# Side-chain swaps in a nanobody against ribonuclease P protein

The target was the ribonuclease P protein component from Nitrospirota.

Target sequence: MVEGLLKTEEPKGESGFRPPKVTLKRLTRPEIRNVFEKGRKVLSSAFVLFFIESRASTPPSYSIQVKKKLGTAAERNRTKRIFREALQRHKLLLKGYQLILIPRSDSKGIGLNDAVDQVMKIFLGMQRKK

Starting nanobody, numbered sequentially along the chain: QVQLQESGGGLVQAGGSLRLSCAVSGSNILPVYVGWYRQAPGKQREFVASIWANGDIKYRDSVKGRFTISRDNAKNTVYLQMNSLKPEDTAVYYCNAPVFNFDTITLSDPYWGQGTQVTVSS

Predicted structure:
């Protein structure tokens, strides 16, 4: 169950309450090996995702791997930025997950809203077979 | 530098068996996916079998029950055991692998091997 989203950019002093900070972290090298070797795989039209569930209190952690054949350096950088932002928007849902996201080559023109939708749809797939 | 080396091809009579190997060499790497493909003369390359680092396996329907794919993660080597071979299995067999490099934290485009010939005589 996902608690309501808390904005970290609210003005200081408004209520004296600071929302809990959830930081989307990078996977370490041993974590990347473990996700590839022990994780589950889900597919979407836009990417392949490997993931493993850890403790629910653990910050979400990720790697985005954009293959050279996807396109030019500019296209690869844009694609990486879009999926990083899509993960950021879902970070509360992704708590307790370690994931590797590999965009498909035909997703190089994907917009942010579509990427956000695809990540949400994959989250539902991650819940299957629990 | 990453290299893929297929081996184990040859000539065999129908009903026979062969064991192909795909050795992936390189420093501090993981083949995330290894796929076997084959190409007969005058035909398009076709998927045969695949195995992911996590053990997920897929087979082309026409080889299910006859071919078995496996991997040895310690050696970064994938095997294709081919039993009950038929003349229609005659082809050059290629392995294909995108490889993760832990030194650079990058996933490569897929490497291809040079292929190994499998010939099944009737």
């Amino acid at each position: 169950m996902v608690e309501g989203l808390l904005k970290t950019e609210e003005p200081k002093g408004e209520s004296g309450f600071r929302p809990p900070k959830v930081t989307l972290k990078r996977l370490t090298r041993p974590e990347i090996r473990n996700v590839f070797e022990k994780g589950r795989k889900v597919l979407s039209s836009a990417f392949v995702l490997f993931f493993i569930e850890s403790r629910a209190s653990t910050p979400p952690s990720y790697s985005i791997q954009v293959k050279k054949k996807l396109g030019t350096a500019a296209e690869r950088n844009r694609t990486k930025r879009i999926f990083r932002e899509a993960l950021q928007r879902h970070k509360l849902l992704l708590k307790g997950y370690q994931l590797i996201l590999i965009p498909r080559s035909d997703s190089k023109g994907i917009g942010l809203n579509d990427a956000v939708d695809q990540v949400m749809k994959i989250f539902l797939g991650m819940q299957r077979k629990k | 530098q990453v290299q893929l080396q297929e081996s184990g091809g040859g000539l065999v009579q129908a009903g026979g068996s062969l064991r192909l190997s795909c050795a992936v060499s390189g420093s501090n790497i993981l083949p995330v996916y290894v796929g076997w493909y084959r190409q007969a003369p005058g035909k398009q390359r076709e998927f045969v079998a695949s195995i992911w680092a996590n053990g997920d396996i897929k087979y082309r329907d026409s080889v299910k029950g006859r071919f078995t794919i496996s991997r040895d993660n310690a050696k970064n080597t994938v095997y294709l055991q081919m039993n009950s071979l038929k003349p229609e299995d005659t082809a050059v067999y290629y392995c294909n692998a995108p490889v993760f490099n832990f030194d650079t934290i990058t996933l490569s485009d897929p490497y291809w091997g040079q292929g190994t010939q499998v010939t099944v005589s009737s």

Every structure and effect reported here came from computational prediction rather than measurement.

## 1. Asp103Gln + Pro110Asp

The prediction for Asp103Gln + Pro110Asp was strongly affinity-reducing, so the starting design remained the current lead. In its CDR3 loop, Asp103 only grazed target Arg29, and Pro110 only grazed target Lys69. The candidate could not be placed reliably on the target, and such faint contacts did not explain why.

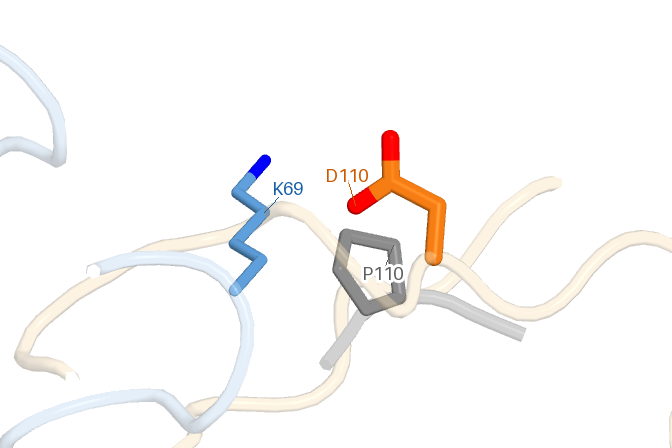
Pro110Asp overlaid on the earlier pose near target Lys69, with the old side chain gray, the new one orange and the target blue. In every panel, a dashed line is a polar contact in that particular model; the text counts only contacts that most of the models share.

## 2. Leu107Gln

With Leu107Gln, the nanobody was predicted to bind far more weakly than the current lead. Leu107 in CDR3 had rested against the target's strand residues Gln65 and Ile102, its backbone hydrogen-bonded to Gln65. No dependable complex emerged with glutamine, whose polar amide was probably a poor partner for isoleucine.

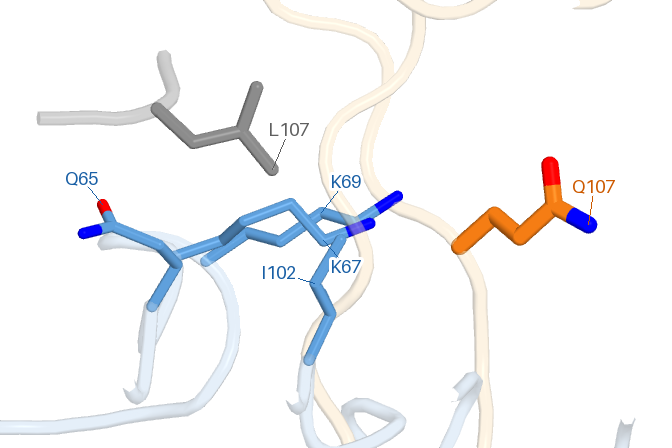
Leu107Gln overlaid on the earlier pose, with target Gln65, Lys67, Lys69 and Ile102.

## 3. Leu30Arg + Asp109Glu

The Leu30Arg + Asp109Glu change badly hurt predicted binding and was dropped. Leu30 in CDR1 had leaned on target Phe36, while Asp109 in CDR3 hydrogen-bonded to the backbone of target Lys68 and Lys69. The candidate's placement was uncertain. Either a charge at a nonpolar contact or a carboxylate extended by one carbon could have been responsible.

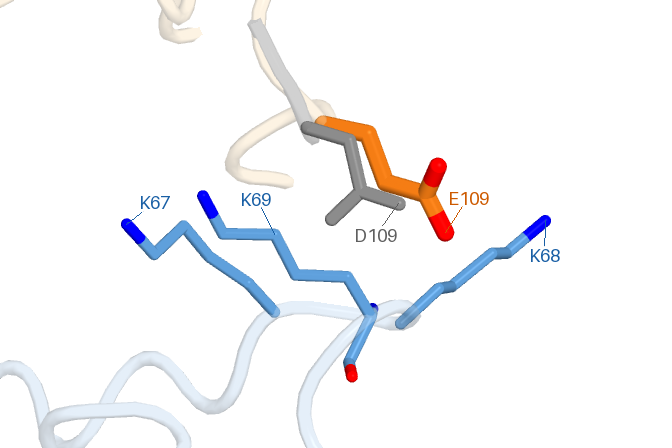
Asp109Glu overlaid on the earlier pose, with target Lys67, Lys68 and Lys69.

## 4. Asp103Tyr

Asp103Tyr was computed to be sharply affinity-reducing and was not kept. Binder Asp103 had merely brushed target Arg29, yet this swap alone left no credible binding mode. The contacts did not account for that, although a small acidic residue may have supported the loop's shape or complemented the basic surface nearby.

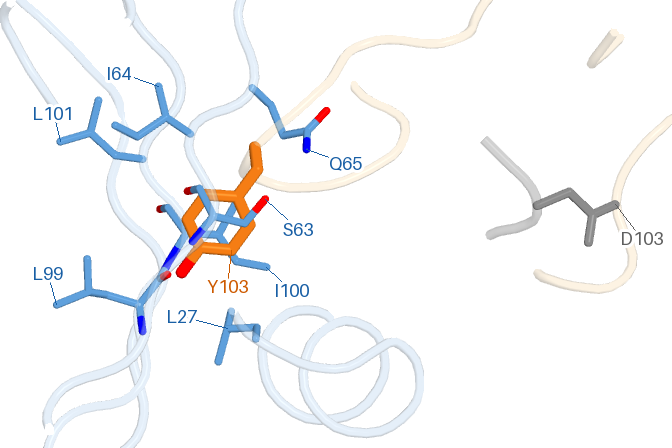
Asp103Tyr overlaid on the earlier pose, with target residues including Leu27, Ile64 and Gln65.

## 5. Asn54His + Phe102Trp

The candidate carrying Asn54His + Phe102Trp was expected to bind much more weakly than the current lead, which stood. Asn54 in CDR2 had touched target Glu37 and hydrogen-bonded to the backbone at Phe36 and Gly39. Phe102 in CDR3 had lain against the target's helical Ile32 and Arg33. Both replacements were bulkier and may have crowded their sites, but the modelled complex was too uncertain to tell.

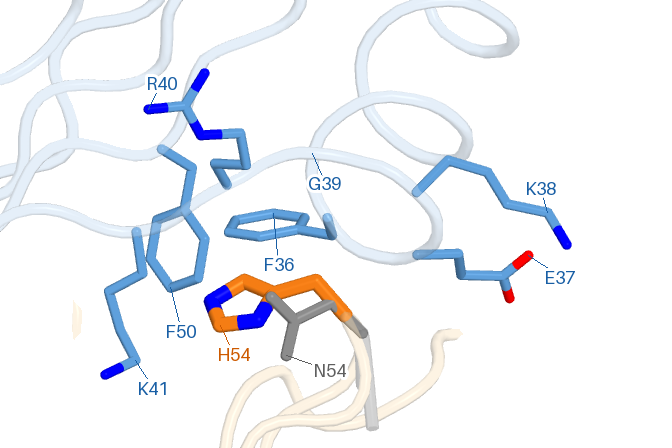
Asn54His overlaid on the earlier pose, with target residues including Phe36, Glu37 and Gly39.

## 6. Trp52Leu + Asn54Tyr

Trp52Leu + Asn54Tyr greatly impaired modelled binding and was set aside. Trp52 in CDR2 had covered the target's strand residues Lys41 and Phe50. Leucine offered less surface, while tyrosine put a large ring where binder Asn54 had closely approached the target backbone. Either might explain why no convincing arrangement was found.

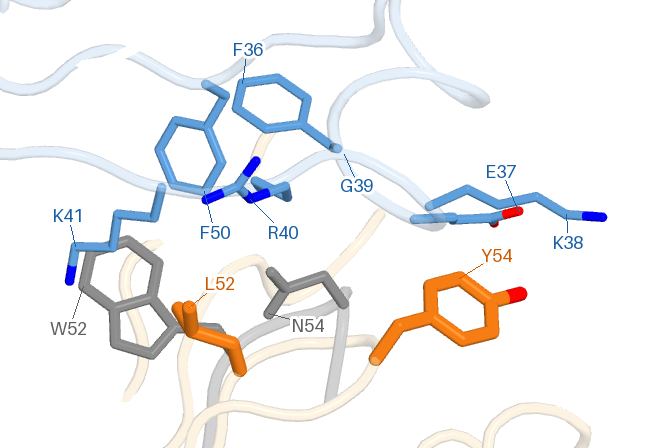
Trp52Leu + Asn54Tyr, with target residues including Phe36, Gly39, Lys41 and Phe50.

## 7. Phe102Leu + Ser108Arg

For Phe102Leu + Ser108Arg, the prediction was a large loss of affinity, leaving the current lead unchanged. Binder Phe102 had met the target helix at Arg29, Ile32 and Arg33, whereas Ser108 scarcely reached target Lys67. The new contacts could not be established. Losing the ring may have weakened packing, or arginine may have been repelled by the lysine.

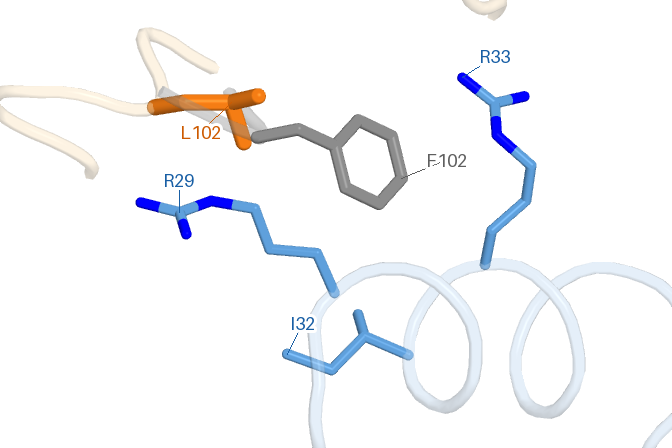
Phe102Leu overlaid on the earlier pose, with target Arg29, Ile32 and Arg33.

## 8. Val32Ile + Pro110Asp

With Val32Ile + Pro110Asp, the nanobody was predicted to bind far more strongly, and it became the current lead. Isoleucine in CDR1 kept valine's contact with target Phe36. Binder Asp110 formed salt bridges with target Lys67 and Lys69, where proline had hardly made contact. Charge pairing was a plausible source of the gain, although neither swap was tested alone.

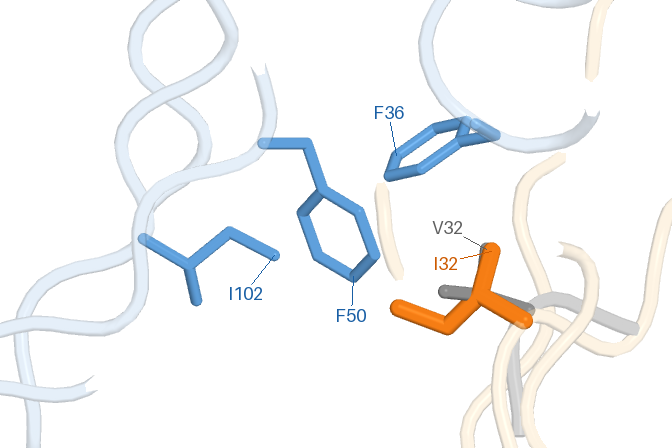
Val32Ile, with target Phe36, Phe50 and Ile102.

## 9. Asp103Asn + Asp109Ser

The Asp103Asn + Asp109Ser change severely hurt predicted binding and was discarded. It removed two negative charges from CDR3, one near target Arg29 and one against target Lys68 and Lys69, and left no trustworthy pose. Serine may have been too short to keep Asp109's hydrogen bonds, but the swap at binder position 103 could also have mattered.

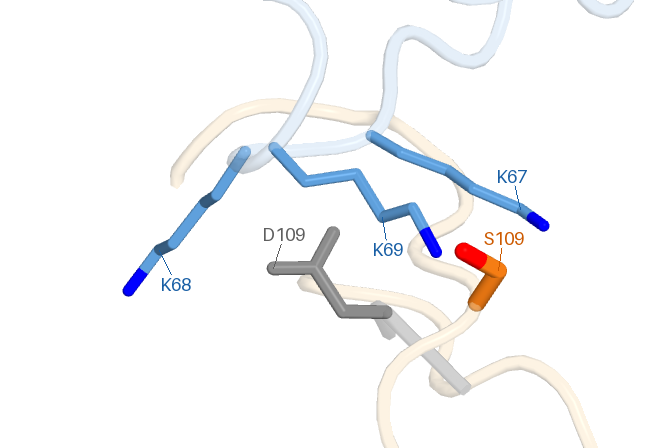
Asp109Ser overlaid on the earlier pose, with target Lys67, Lys68 and Lys69.

## 10. Asp56Gln + Asp109Leu

Asp56Gln + Asp109Leu was modelled as strongly affinity-reducing and went no further. Asp56 in CDR2 had formed a salt bridge with target Lys41, which neutral glutamine could not reproduce. Nor could a leucine side chain accept hydrogen bonds from the target backbone as binder Asp109 had. The candidate's position was unresolved, and either loss may have contributed.

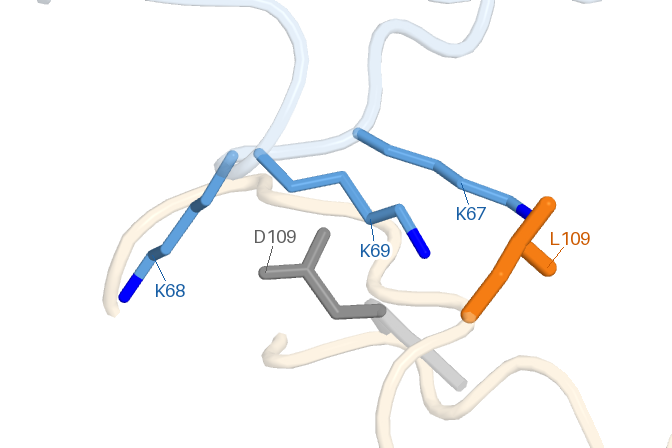
Asp109Leu overlaid on the earlier pose, with target Lys67, Lys68 and Lys69.

## 11. Leu30Trp

The Leu30Trp candidate was expected to bind much more weakly than the current lead and was not retained. Binder Leu30 had sat against target Phe36, whereas tryptophan yielded no reliable complex. Hydrophobicity alone was apparently insufficient here, perhaps because the rigid indole needed more room than the helix surface allowed.

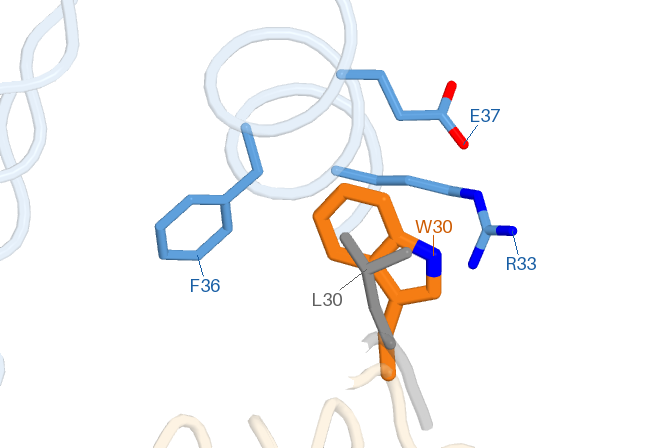
Leu30Trp, with target Arg33, Phe36 and Glu37.

## 12. Ile105Leu

The Ile105Leu swap helped predicted binding and was carried forward. Like isoleucine, leucine at this CDR3 position lay against target Arg29 and hydrogen-bonded through its backbone to target Gln65. Elsewhere, binder Leu30 gained a contact with target Glu37. The unchanged local partners did not explain the gain, though moving the side-chain branch may have eased the fit.

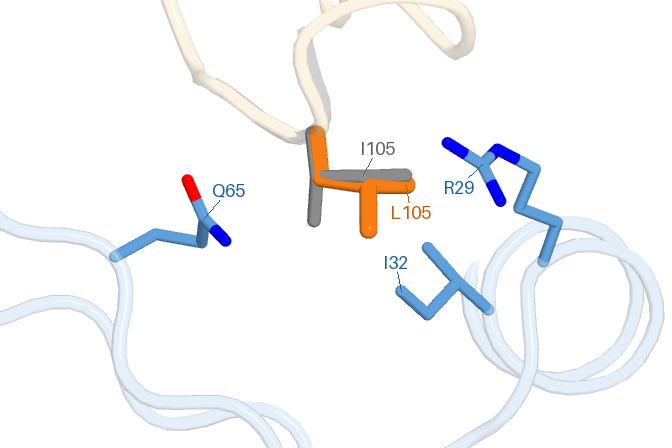
Ile105Leu, with target Arg29, Ile32 and Gln65.

## 13. Ile32Val + Pro98Glu

Ile32Val + Pro98Glu was computed to be affinity-enhancing, and this candidate became the current lead. Binder position 32 returned to valine and still touched target Phe36. In CDR3, Pro98 had only skimmed target Lys67, but glutamate packed against it and formed a salt bridge.

Binder Asp110 gave up its own bridge to Lys67 while keeping the one to Lys69, and binder Ala53 gained contact with target Glu37. Giving each lysine its own acidic partner may have helped, though the two swaps were not separated.

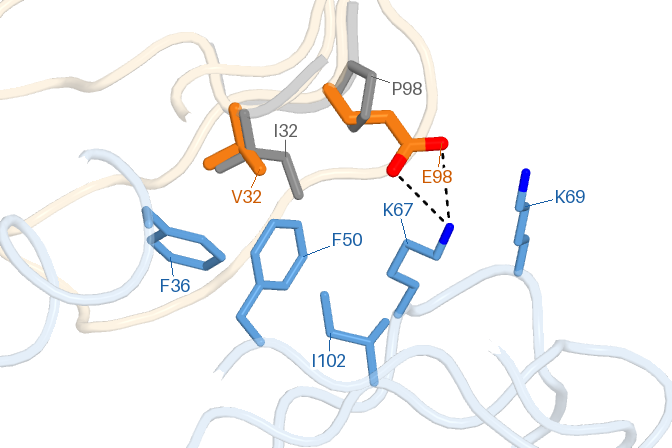
Ile32Val + Pro98Glu, with target Phe36, Phe50, Lys67, Lys69 and Ile102.

## 14. Val32Tyr + Asp110Gln

With Val32Tyr + Asp110Gln, predicted binding was far weaker than that of the current lead, which was retained. Tyrosine may have been too large for binder Val32's place against target Phe36, and glutamine lacked the charge that had paired binder Asp110 with target Lys69. No well-defined complex was available to distinguish these explanations.

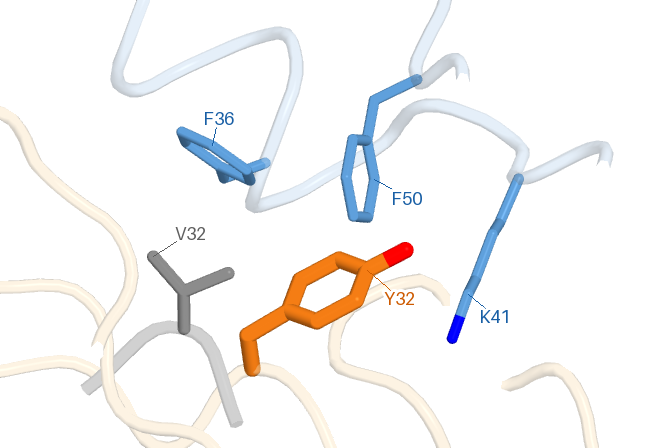
Val32Tyr, with target Phe36, Lys41 and Phe50.

## 15. Ala53Asp + Leu107Tyr

The Ala53Asp + Leu107Tyr change greatly harmed modelled binding and was dropped. Ala53 in CDR2 had touched target Glu37, so aspartate risked charge repulsion. Binder Leu107 had nestled among target Gln65, Lys67 and Ile102, where tyrosine may not have fitted. The candidate's own contacts remained uncertain.

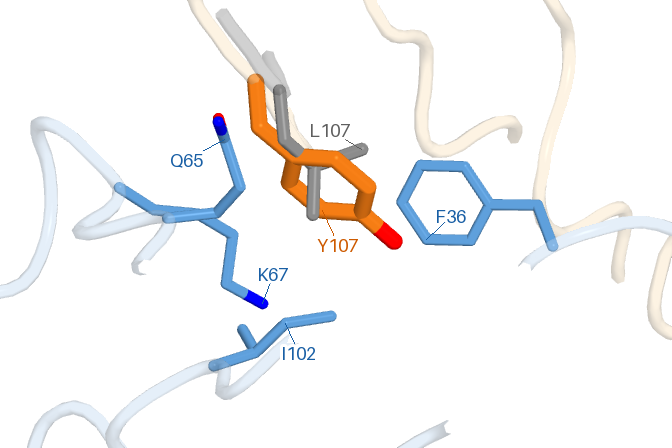
Leu107Tyr overlaid on the earlier pose, with target Phe36, Gln65, Lys67 and Ile102.

## 16. Glu98Leu + Phe102Leu

The prediction for Glu98Leu + Phe102Leu was a steep fall in affinity, and neither swap was kept. Binder Leu98 lost the salt bridge to target Lys67 and hardly touched that residue. Binder Leu102 still met target Arg33, but lost phenylalanine's packing against Arg29 and Ile32 and its backbone hydrogen bond to Arg29. Both sets of losses plausibly contributed.

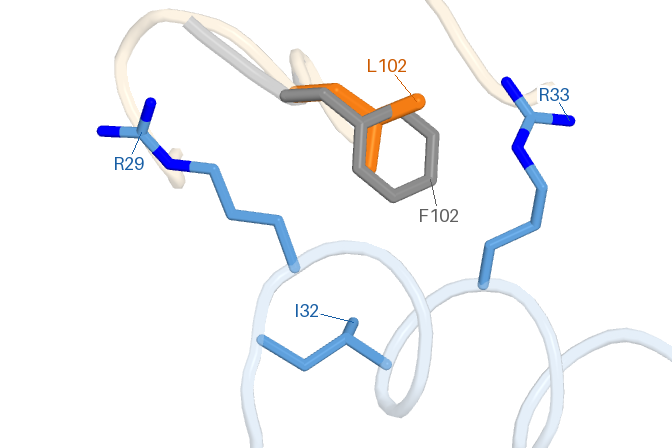
Phe102Leu, with target Arg29, Ile32 and Arg33.

## The resulting design

The best design overall was candidate 13, which differed from the start by Pro98Glu + Ile105Leu + Pro110Asp. It was predicted to bind far more strongly than the starting nanobody, through a confidently modelled interface.

Final sequence: QVQLQESGGGLVQAGGSLRLSCAVSGSNILPVYVGWYRQAPGKQREFVASIWANGDIKYRDSVKGRFTISRDNAKNTVYLQMNSLKPEDTAVYYCNAEVFNFDTLTLSDDYWGQGTQVTVSS

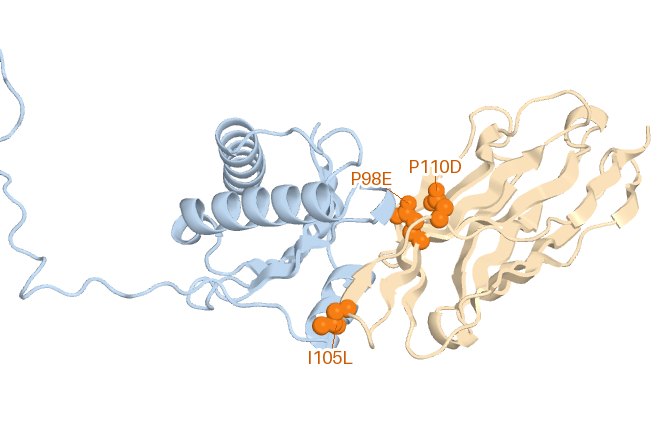
The whole final complex, with the target pale blue, the binder pale orange and the side chains of Pro98Glu + Ile105Leu + Pro110Asp as orange spheres.

## What this target wanted from a binder

The predictions favored acidic side chains facing the target's lysines: binder Asp56 at Lys41, Glu98 at Lys67 and Asp110 at Lys69. They also favored keeping the binder's short polar Asn54 and Asp109, which hydrogen-bonded to the target backbone.

The preferred nonpolar contacts appeared to depend on shape. The binder's aliphatic Leu30 and Val32 met target Phe36, Leu105 met target Arg29, and Leu107 met target Gln65 and Ile102. Its aromatic Trp52 covered target Lys41 and Phe50, while Phe102 and the unvaried Phe100 lay along the helix around target Ile32.

The clearest things to avoid, each tested alone, were tryptophan at binder position 30, tyrosine at 103 and glutamine at 107. Paired swaps argued more tentatively against neutralizing the binder's acids, resizing its aromatic residues or enlarging the side chains that met the target backbone.